# Design review: a nanobody against a DUF2442 domain-containing protein

The target was a DUF2442 domain-containing protein from Spirosomataceae.

Target sequence: MTFPAITSVGGLGKYKLYITFADGVEGEVDLKHLADRGVFKIWEEQDIFDKVYIDPDTKSIAWNEQIDLCPDTFYLELRKMTFQEWQQQTNSYAYH

Starting nanobody, numbered sequentially along the chain: QVQLVESGGGLVQAGGSLRLSCAASGFISGINIVAWYRQAPGKEREWVAAIVTRPGYTRYADSVKGRFTISRDNAKNTVYLQMNSLKPEDTAVYYCNVNYNEEGRISERYWGQGTQVTVSA

In silico complex, binder last:
């Protein structure tokens, strides 16, 4: 069972990203809740949030070698699904 | 390879207007987001505005909201920044920035060389 791959990411300012996925799902996600936590403090400290990219090896959403996020959580957020709902949907497809 | 050319900068009095252009050439079918940044002397570069090319979604920094408008001309592969009601605080070198994507492949961001905007009191 495999999530669609992320195909693009970009900054919309104020800790928001616009993300697209290979199946056409796309939208804005808000990361402000992470901005004052742990390693993500570097976004403000070094003003690098807008330098987001997709790591070509891992396909993660990244800001440097040390800071990345898995895009699957954002896919579920944009679909308004839980992981369990996604898992059930993909299993149902297999029984057609 | 993507090449970016900013233009439209200049000297203008406070209250005036300028329209900046960011023209992209080369292989651009994967460009999803075009953004404008600015950097004043002695300051960090700051984000100003962005447009998502499909569906044309736009966002603005609070400091320019209501005064600046970002738009694009798909036929010319050009993104514009219309800057109205300019203030001396808007004085900076303005840069455009794009994400370049090749059909499901990740690409690095590209920057132009910048265009100077100077707003006199």
């Amino acid at each position: 069972m495999t999530f669609p791959a992320i195909t693009s990411v970009g900054g919309l300012g104020k800790y928001k990203l616009y993300i697209t996925f290979a199946d056409g799902v796309e939208g804005e996600v808000d990361l402000k809740h992470l901005a004052d936590r742990g390693v993500f403090k570097i976004w403000e400290e070094q003003d690098i949030f807008d330098k987001v990219y997709i790591d070509p090896d891992t396909k993660s959403i990244a800001w440097n070698e040390q800071i990345d996020l898995c895009p699957d959580t954002f896919y579920l957020e944009l679909r308004k699904m839980t992981f369990q709902e996604w898992q059930q949907q993909t299993n149902s497809y297999a029984y057609h | 390879q993507v090449q970016l050319v900013e233009s439209g900068g200049g000297l203008v009095q406070a209250g005036g207007s300028l329209r900046l252009s960011c023209a992209a050439s080369g292989f651009i079918s994967g460009i999803n987001i075009v953004a404008w940044y600015r950097q004043a002397p002695g300051k960090e570069r700051e984000w100003v505005a962005a447009i998502v090319t499909r569906p044309g979604y736009t966002r603005y920094a609070d400091s320019v909201k209501g005064r600046f408008t970002i738009s694009r001309d798909n036929a010319k592969n050009t993104v514009y920044l219309q800057m109205n009601s300019l203030k001396p605080e808007d004085t900076a070198v303005y840069y455009c920035n794009v994400n370049y994507n090749e059909e499901g492949r990740i690409s690095e961001r590209y920057w132009g060389q910048g265009t100077q905007v100077t707003v006199s009191a």

All structures and changes in binding were computational predictions rather than measurements.

## Trial 1: Y57N

Y57N, in the binder's CDR2, ranked lower than the starting design. The tyrosine had rested against target L12, Y18 and E28 and hydrogen bonded to E28. The variant could not be placed reliably on the target, but asparagine was probably too small to cover the same surface.

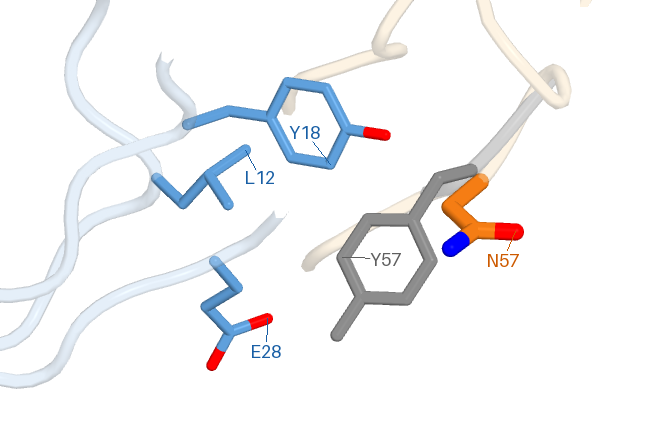
Y57N laid onto the earlier pose, with the old side chain in gray, the new one in orange and target L12, Y18 and E28 in blue. These views use one predicted model apiece and draw its polar contacts as dashes; the discussion ignores those that don't recur across predictions.

## Trial 2: Y57D

With Y57D, the design also ranked below the start. Its binding geometry was uncertain. Aspartate removed the aromatic ring and would have brought a negative charge near target E28, either of which could have hurt.

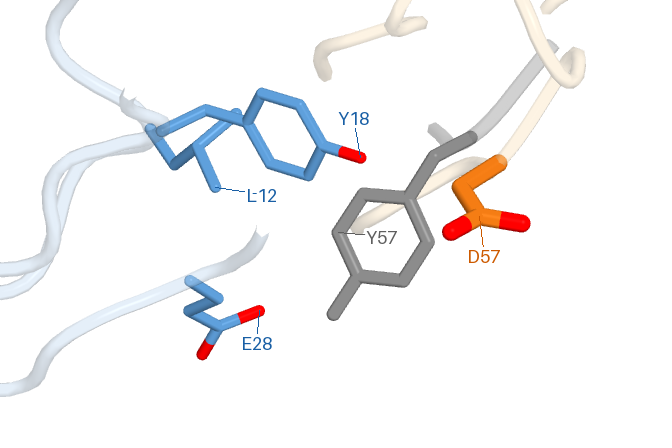
Y57D with target L12, Y18 and E28.

## Trial 3: Y57F

The substitution Y57F ranked lower than the starting design. Phenylalanine kept the ring and lacked only the hydroxyl, yet it too gave no dependable pose. This suggested that the hydrogen bond to target E28 mattered and that a ring alone was insufficient.

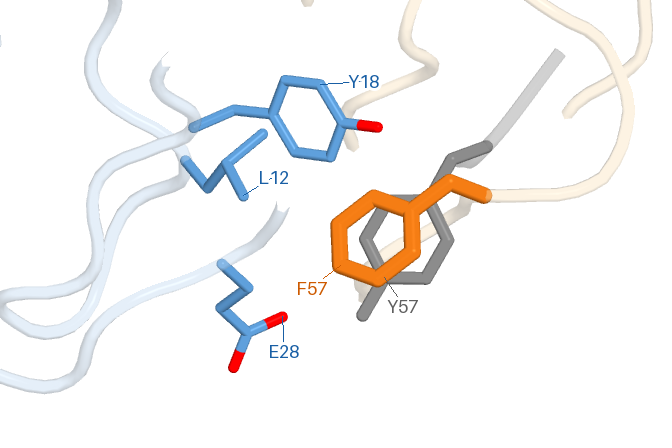
Y57F beside target L12, Y18 and E28.

## Trial 4: G104I + I106L + R109K

Together, the CDR3 substitutions G104I + I106L + R109K lowered the ranking. Of the original binder residues, only R109 had made a steady contact, against target K51. Lysine preserved its charge, but the new interface could not be modelled with confidence, and the loss could not be assigned to one substitution.

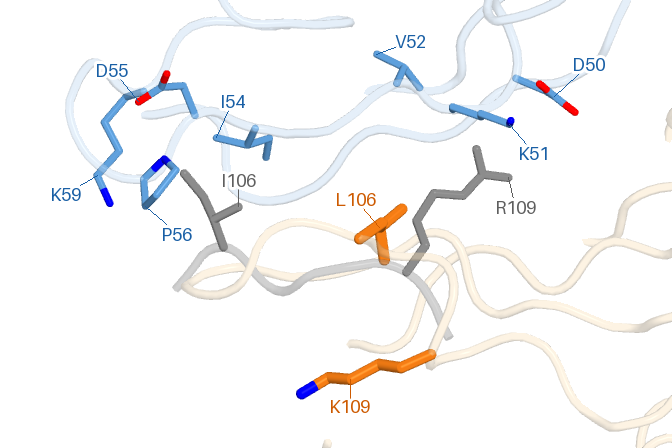
R109K and I106L laid onto the earlier pose, with target D50, K51, V52, I54, D55, P56 and K59.

## Trial 5: G104L

G104L on its own ranked below the starting design, which remained the running best. The glycine had no persistent partner on the target and the variant's placement was uncertain, so contacts did not explain the result. Glycine may have allowed a bend in CDR3 that leucine disfavored.

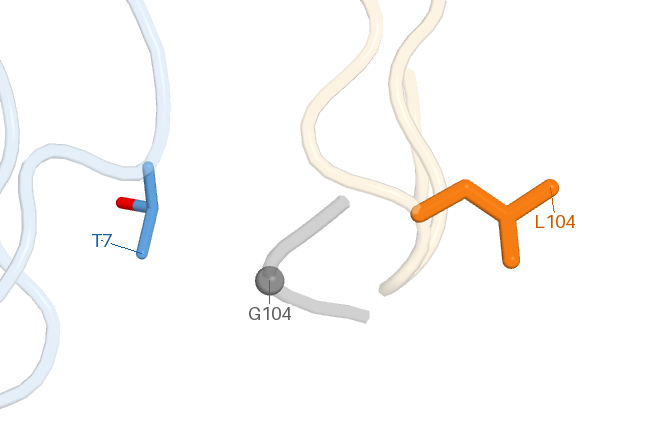
G104L superimposed on the earlier pose, with target T7.

## Trial 6: N32F

N32F, in CDR1, ranked higher and became the running best. The asparagine had only grazed target S8, whereas phenylalanine lay across target S8, V9, G10, Y18 and T20. Because target G10 has no side chain, it probably left room on these strands for a flat ring to settle and bury surface.

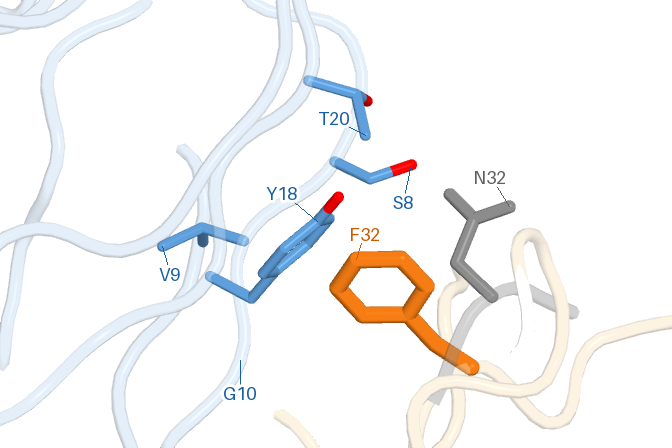
N32F with target S8, V9, G10, Y18 and T20.

## Trial 7: R59L

Adding R59L in CDR2 to the N32F design sent it far lower in the ranking. The arginine had formed a salt bridge with target E28 and leaned against target K16, despite their like charges. Leucine yielded no reliable pose. Any relief from charge repulsion was apparently outweighed by losing the arginine's reach and polar interactions.

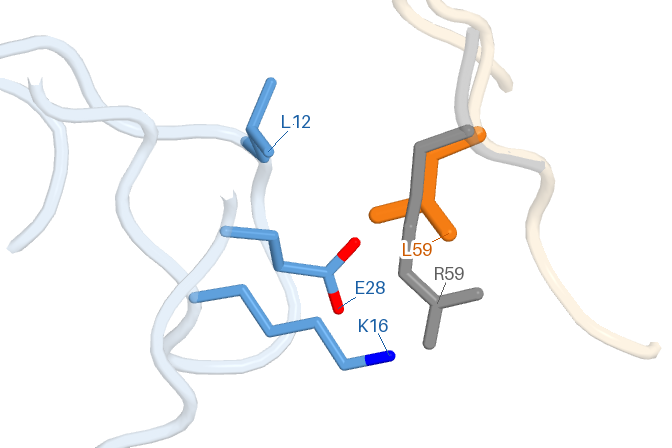
R59L with target L12, K16 and E28.

## Trial 8: P55S

P55S, in CDR2, ranked far higher and joined N32F in the running best. Proline had sat against target Y18 and E26 without being able to donate a hydrogen bond, while serine formed one with Y18. Binder N101 also gained a hydrogen bond to the backbone of target V9. The new polar contacts, perhaps helped by a less constrained loop, plausibly accounted for the gain.

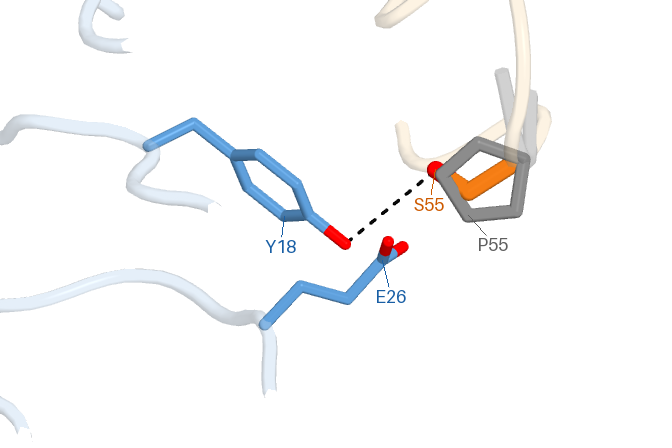
P55S beside target Y18 and E26.

## Trial 9: R109Q

R109Q left the ranking about level and was not carried forward. In the running best, the arginine lay against target D50, and glutamine instead hydrogen bonded to that residue's backbone. Elsewhere, binder R59 lost its salt bridge with target E28, and binder I106 lost contact with target Y53. These changes may have offset one another, and a positive charge at position 109 appeared dispensable.

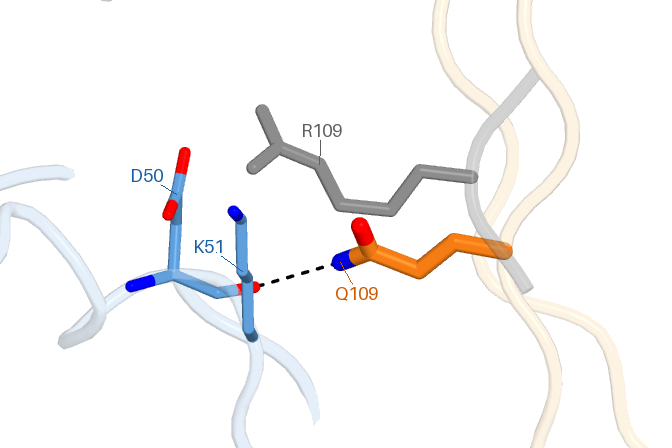
R109Q with target D50 and K51.

## Trial 10: S55N + S107P + R109S

The combination S55N + S107P + R109S ranked far higher, and all three were carried forward with N32F. Binder N55 hydrogen bonded to both target Y18 and E26, where serine had reached only Y18. Binder S107 had brushed target V9, V52 and Y53, while P107 nestled against K51 and Y53. Position 109 gave up its contact with target D50 and only skimmed K51.

Binder R59 and N99 gained hydrogen bonds to the backbones of target G13 and D50, respectively, while the R59 salt bridge and the bond from binder N101 to target V9 disappeared. An amide bridging two partners and a proline stiffening CDR3 were both plausible benefits, but no substitution was tested alone.

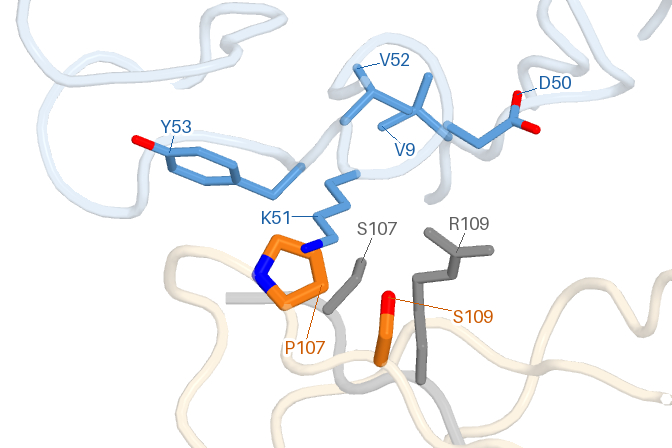
S107P and R109S with target V9, D50, K51, V52 and Y53.

## Trial 11: F32W + N99Q + P107V

F32W + N99Q + P107V ranked far below the new running best. Tryptophan held none of the phenylalanine's contacts, possibly because it was too bulky for the site. The hydrogen bond from binder position 99 moved from the backbone of target D50 to that of G11, and V107 kept target Y53 but lost K51. Binder R59 and I106 also let go of target G13 and Y53, respectively. Each substitution's share of the loss was unclear.

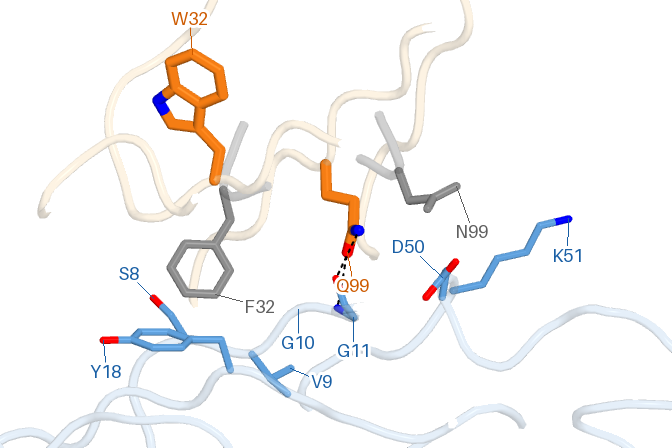
F32W and N99Q with target S8, V9, G10, G11, Y18, D50 and K51.

## Trial 12: F32G + G104P + I106L

The design ranked far lower with F32G + G104P + I106L. Glycine removed the ring that had covered the target strands, P104 lost the glycine's faint contacts with target Y53, I54 and P56, and L106 no longer rested on Y53. The binder shifted, and its N101 found target V9 and V52 while its R59 and N99 lost bonds to the target backbone. Both lost packing and a reshaped CDR3 may have contributed.

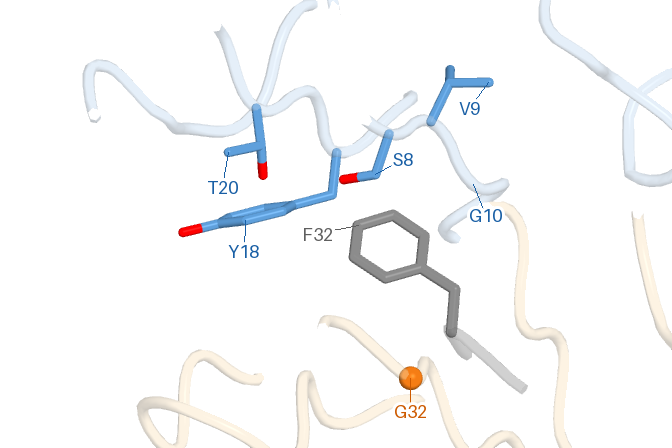
F32G with target S8, V9, G10, Y18 and T20.

## Trial 13: R59W

R59W ranked far lower than the running best. Arginine had hydrogen bonded to the backbones of target L12 and G13 while lying along L12 and K16. Tryptophan retained only the packing against L12. The pose moved, giving binder N101 and E103 new bonds to the target backbone but costing binder I106 and P107 contacts with target Y53 and K51. A rigid ring probably could not reproduce the arginine's spread of hydrogen bond donors.

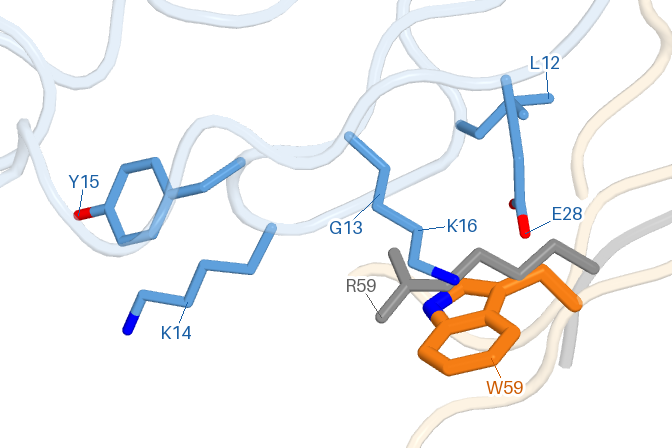
R59W with target L12, G13, K14, Y15, K16 and E28.

## Trial 14: R59F + G104Y + R105G

Combining R59F + G104Y + R105G produced a much lower ranking. Two CDR3 positions that had made only glancing contacts engaged more closely: Y104 lay against target I54, P56 and K59, and G105 formed a backbone hydrogen bond with target I54. However, binder F59 lacked the arginine's hydrogen bonds and settled on target L12, Y18 and E28, while binder Y57 lost its hold on L12 and E28. The two rings may have competed for one patch, although R59F was not tested separately.

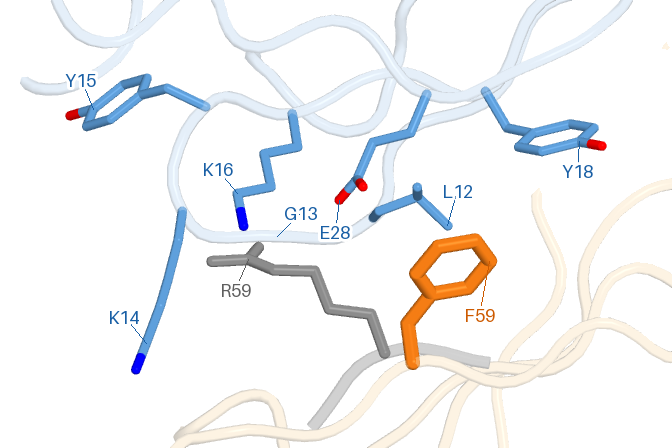
R59F with target L12, G13, K14, Y15, K16, Y18 and E28.

## Trial 15: Y57P

Y57P fell far below the running best. Proline made only slight contact with target Y18, giving up the tyrosine's broad packing and its hydrogen bond to target E28. As the pose shifted, binder R59 lost its bonds to the target backbone and binder I106 left target Y53. A new salt bridge from binder E103 to target K59 evidently did not compensate.

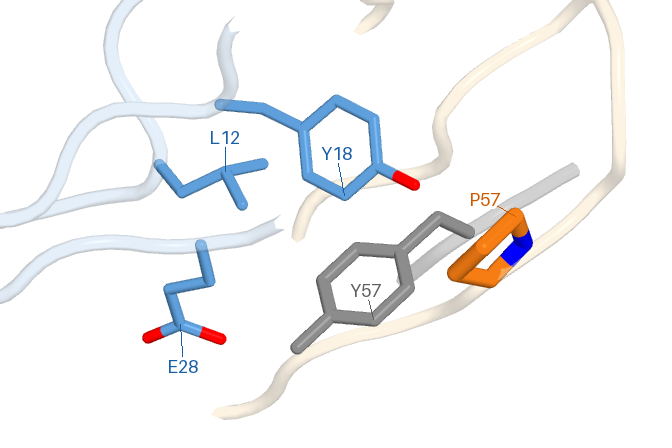
Y57P with target L12, Y18 and E28.

## Trial 16: F32M + I33P + V52L

The variant carrying F32M + I33P + V52L ranked far lower. Binder P33 still touched target G10 and L12, and binder L52 still touched target Y18, but M32 reduced the phenylalanine's wide footprint to a light touch on target V9. Binder I31 gained contact with target S8, and binder R59 regained its salt bridge. Loss of the ring was the most visible explanation, though effects of the other substitutions could not be excluded.

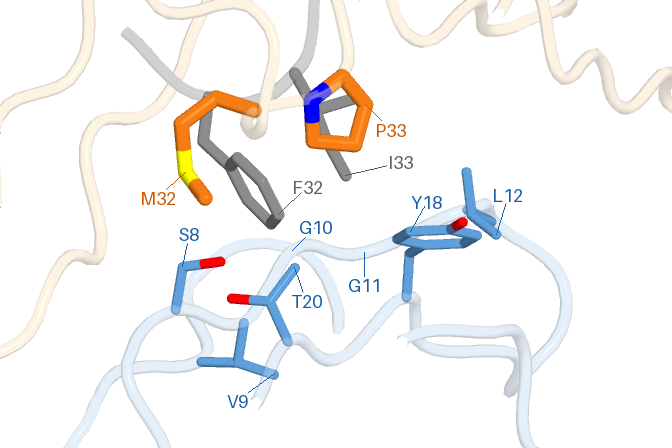
F32M and I33P with target S8, V9, G10, G11, L12, Y18 and T20.

## Trial 17: G104F

G104F ranked far lower than the running best. Glycine had lightly brushed target Y53, I54 and P56, and phenylalanine found no steady partner. Binder I33 lost contact with target L12, binder P107 with target K51, and binder R59 its bond to target G13, although the R59 salt bridge returned and binder R105 settled on target Y53. A bulky residue may have altered the loop enough to disturb the wider interface.

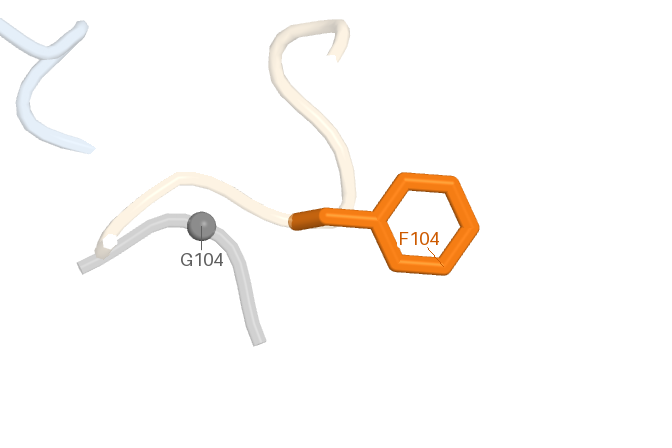
G104F, with no target residue close enough to be drawn.

## The final design and what the predictions favor

The best design came from trial 10 and carried N32F + P55N + S107P + R109S relative to the start. It ranked far higher than the starting nanobody, and its interface was predicted with confidence.

Final sequence: QVQLVESGGGLVQAGGSLRLSCAASGFISGIFIVAWYRQAPGKEREWVAAIVTRNGYTRYADSVKGRFTISRDNAKNTVYLQMNSLKPEDTAVYYCNVNYNEEGRIPESYWGQGTQVTVSA

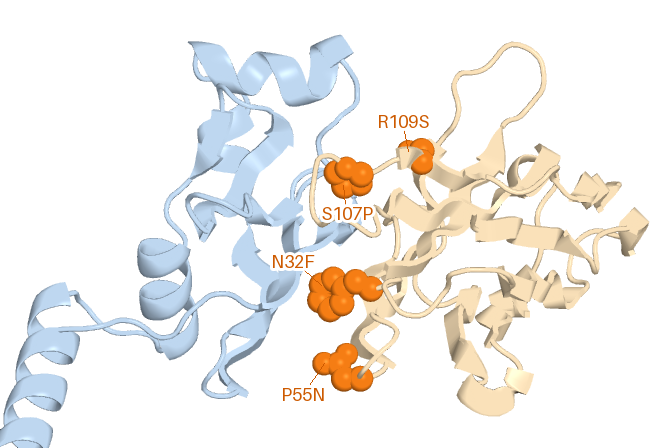
The final complex, with the target in pale blue, the binder in pale orange and side chains that differ from the start as orange spheres.

The predictions favored a binder that covered the target strands around G10, L12 and Y18 with aromatic and aliphatic side chains, bordered by hydrogen bonds. The clearest preferences were for phenylalanine at binder position 32, tyrosine at 57 with its hydroxyl reaching target E28, and arginine at 59. In the final design that arginine bonded to the target backbone, and its salt bridge appeared optional. Position 55 favored a small polar residue able to hydrogen bond to target Y18, with asparagine also reaching E26. Binder I33, W47, A50 and V52 completed the packing, though none was tested alone.

At a second patch, binder Y37 and N99 hydrogen bonded to target D50, while binder I106 and P107 covered target Y53 and P107 also met K51. Support for proline at 107 and serine at 109 came only in combination with N55.

The predictions argued against replacing binder Y57, even with phenylalanine, putting hydrophobic residues at 59, or adding bulk at G104. Every variant that replaced F32 also ranked far lower, though always alongside other substitutions. New CDR3 contacts did not rescue any design that had lost the interactions of F32, Y57 or R59.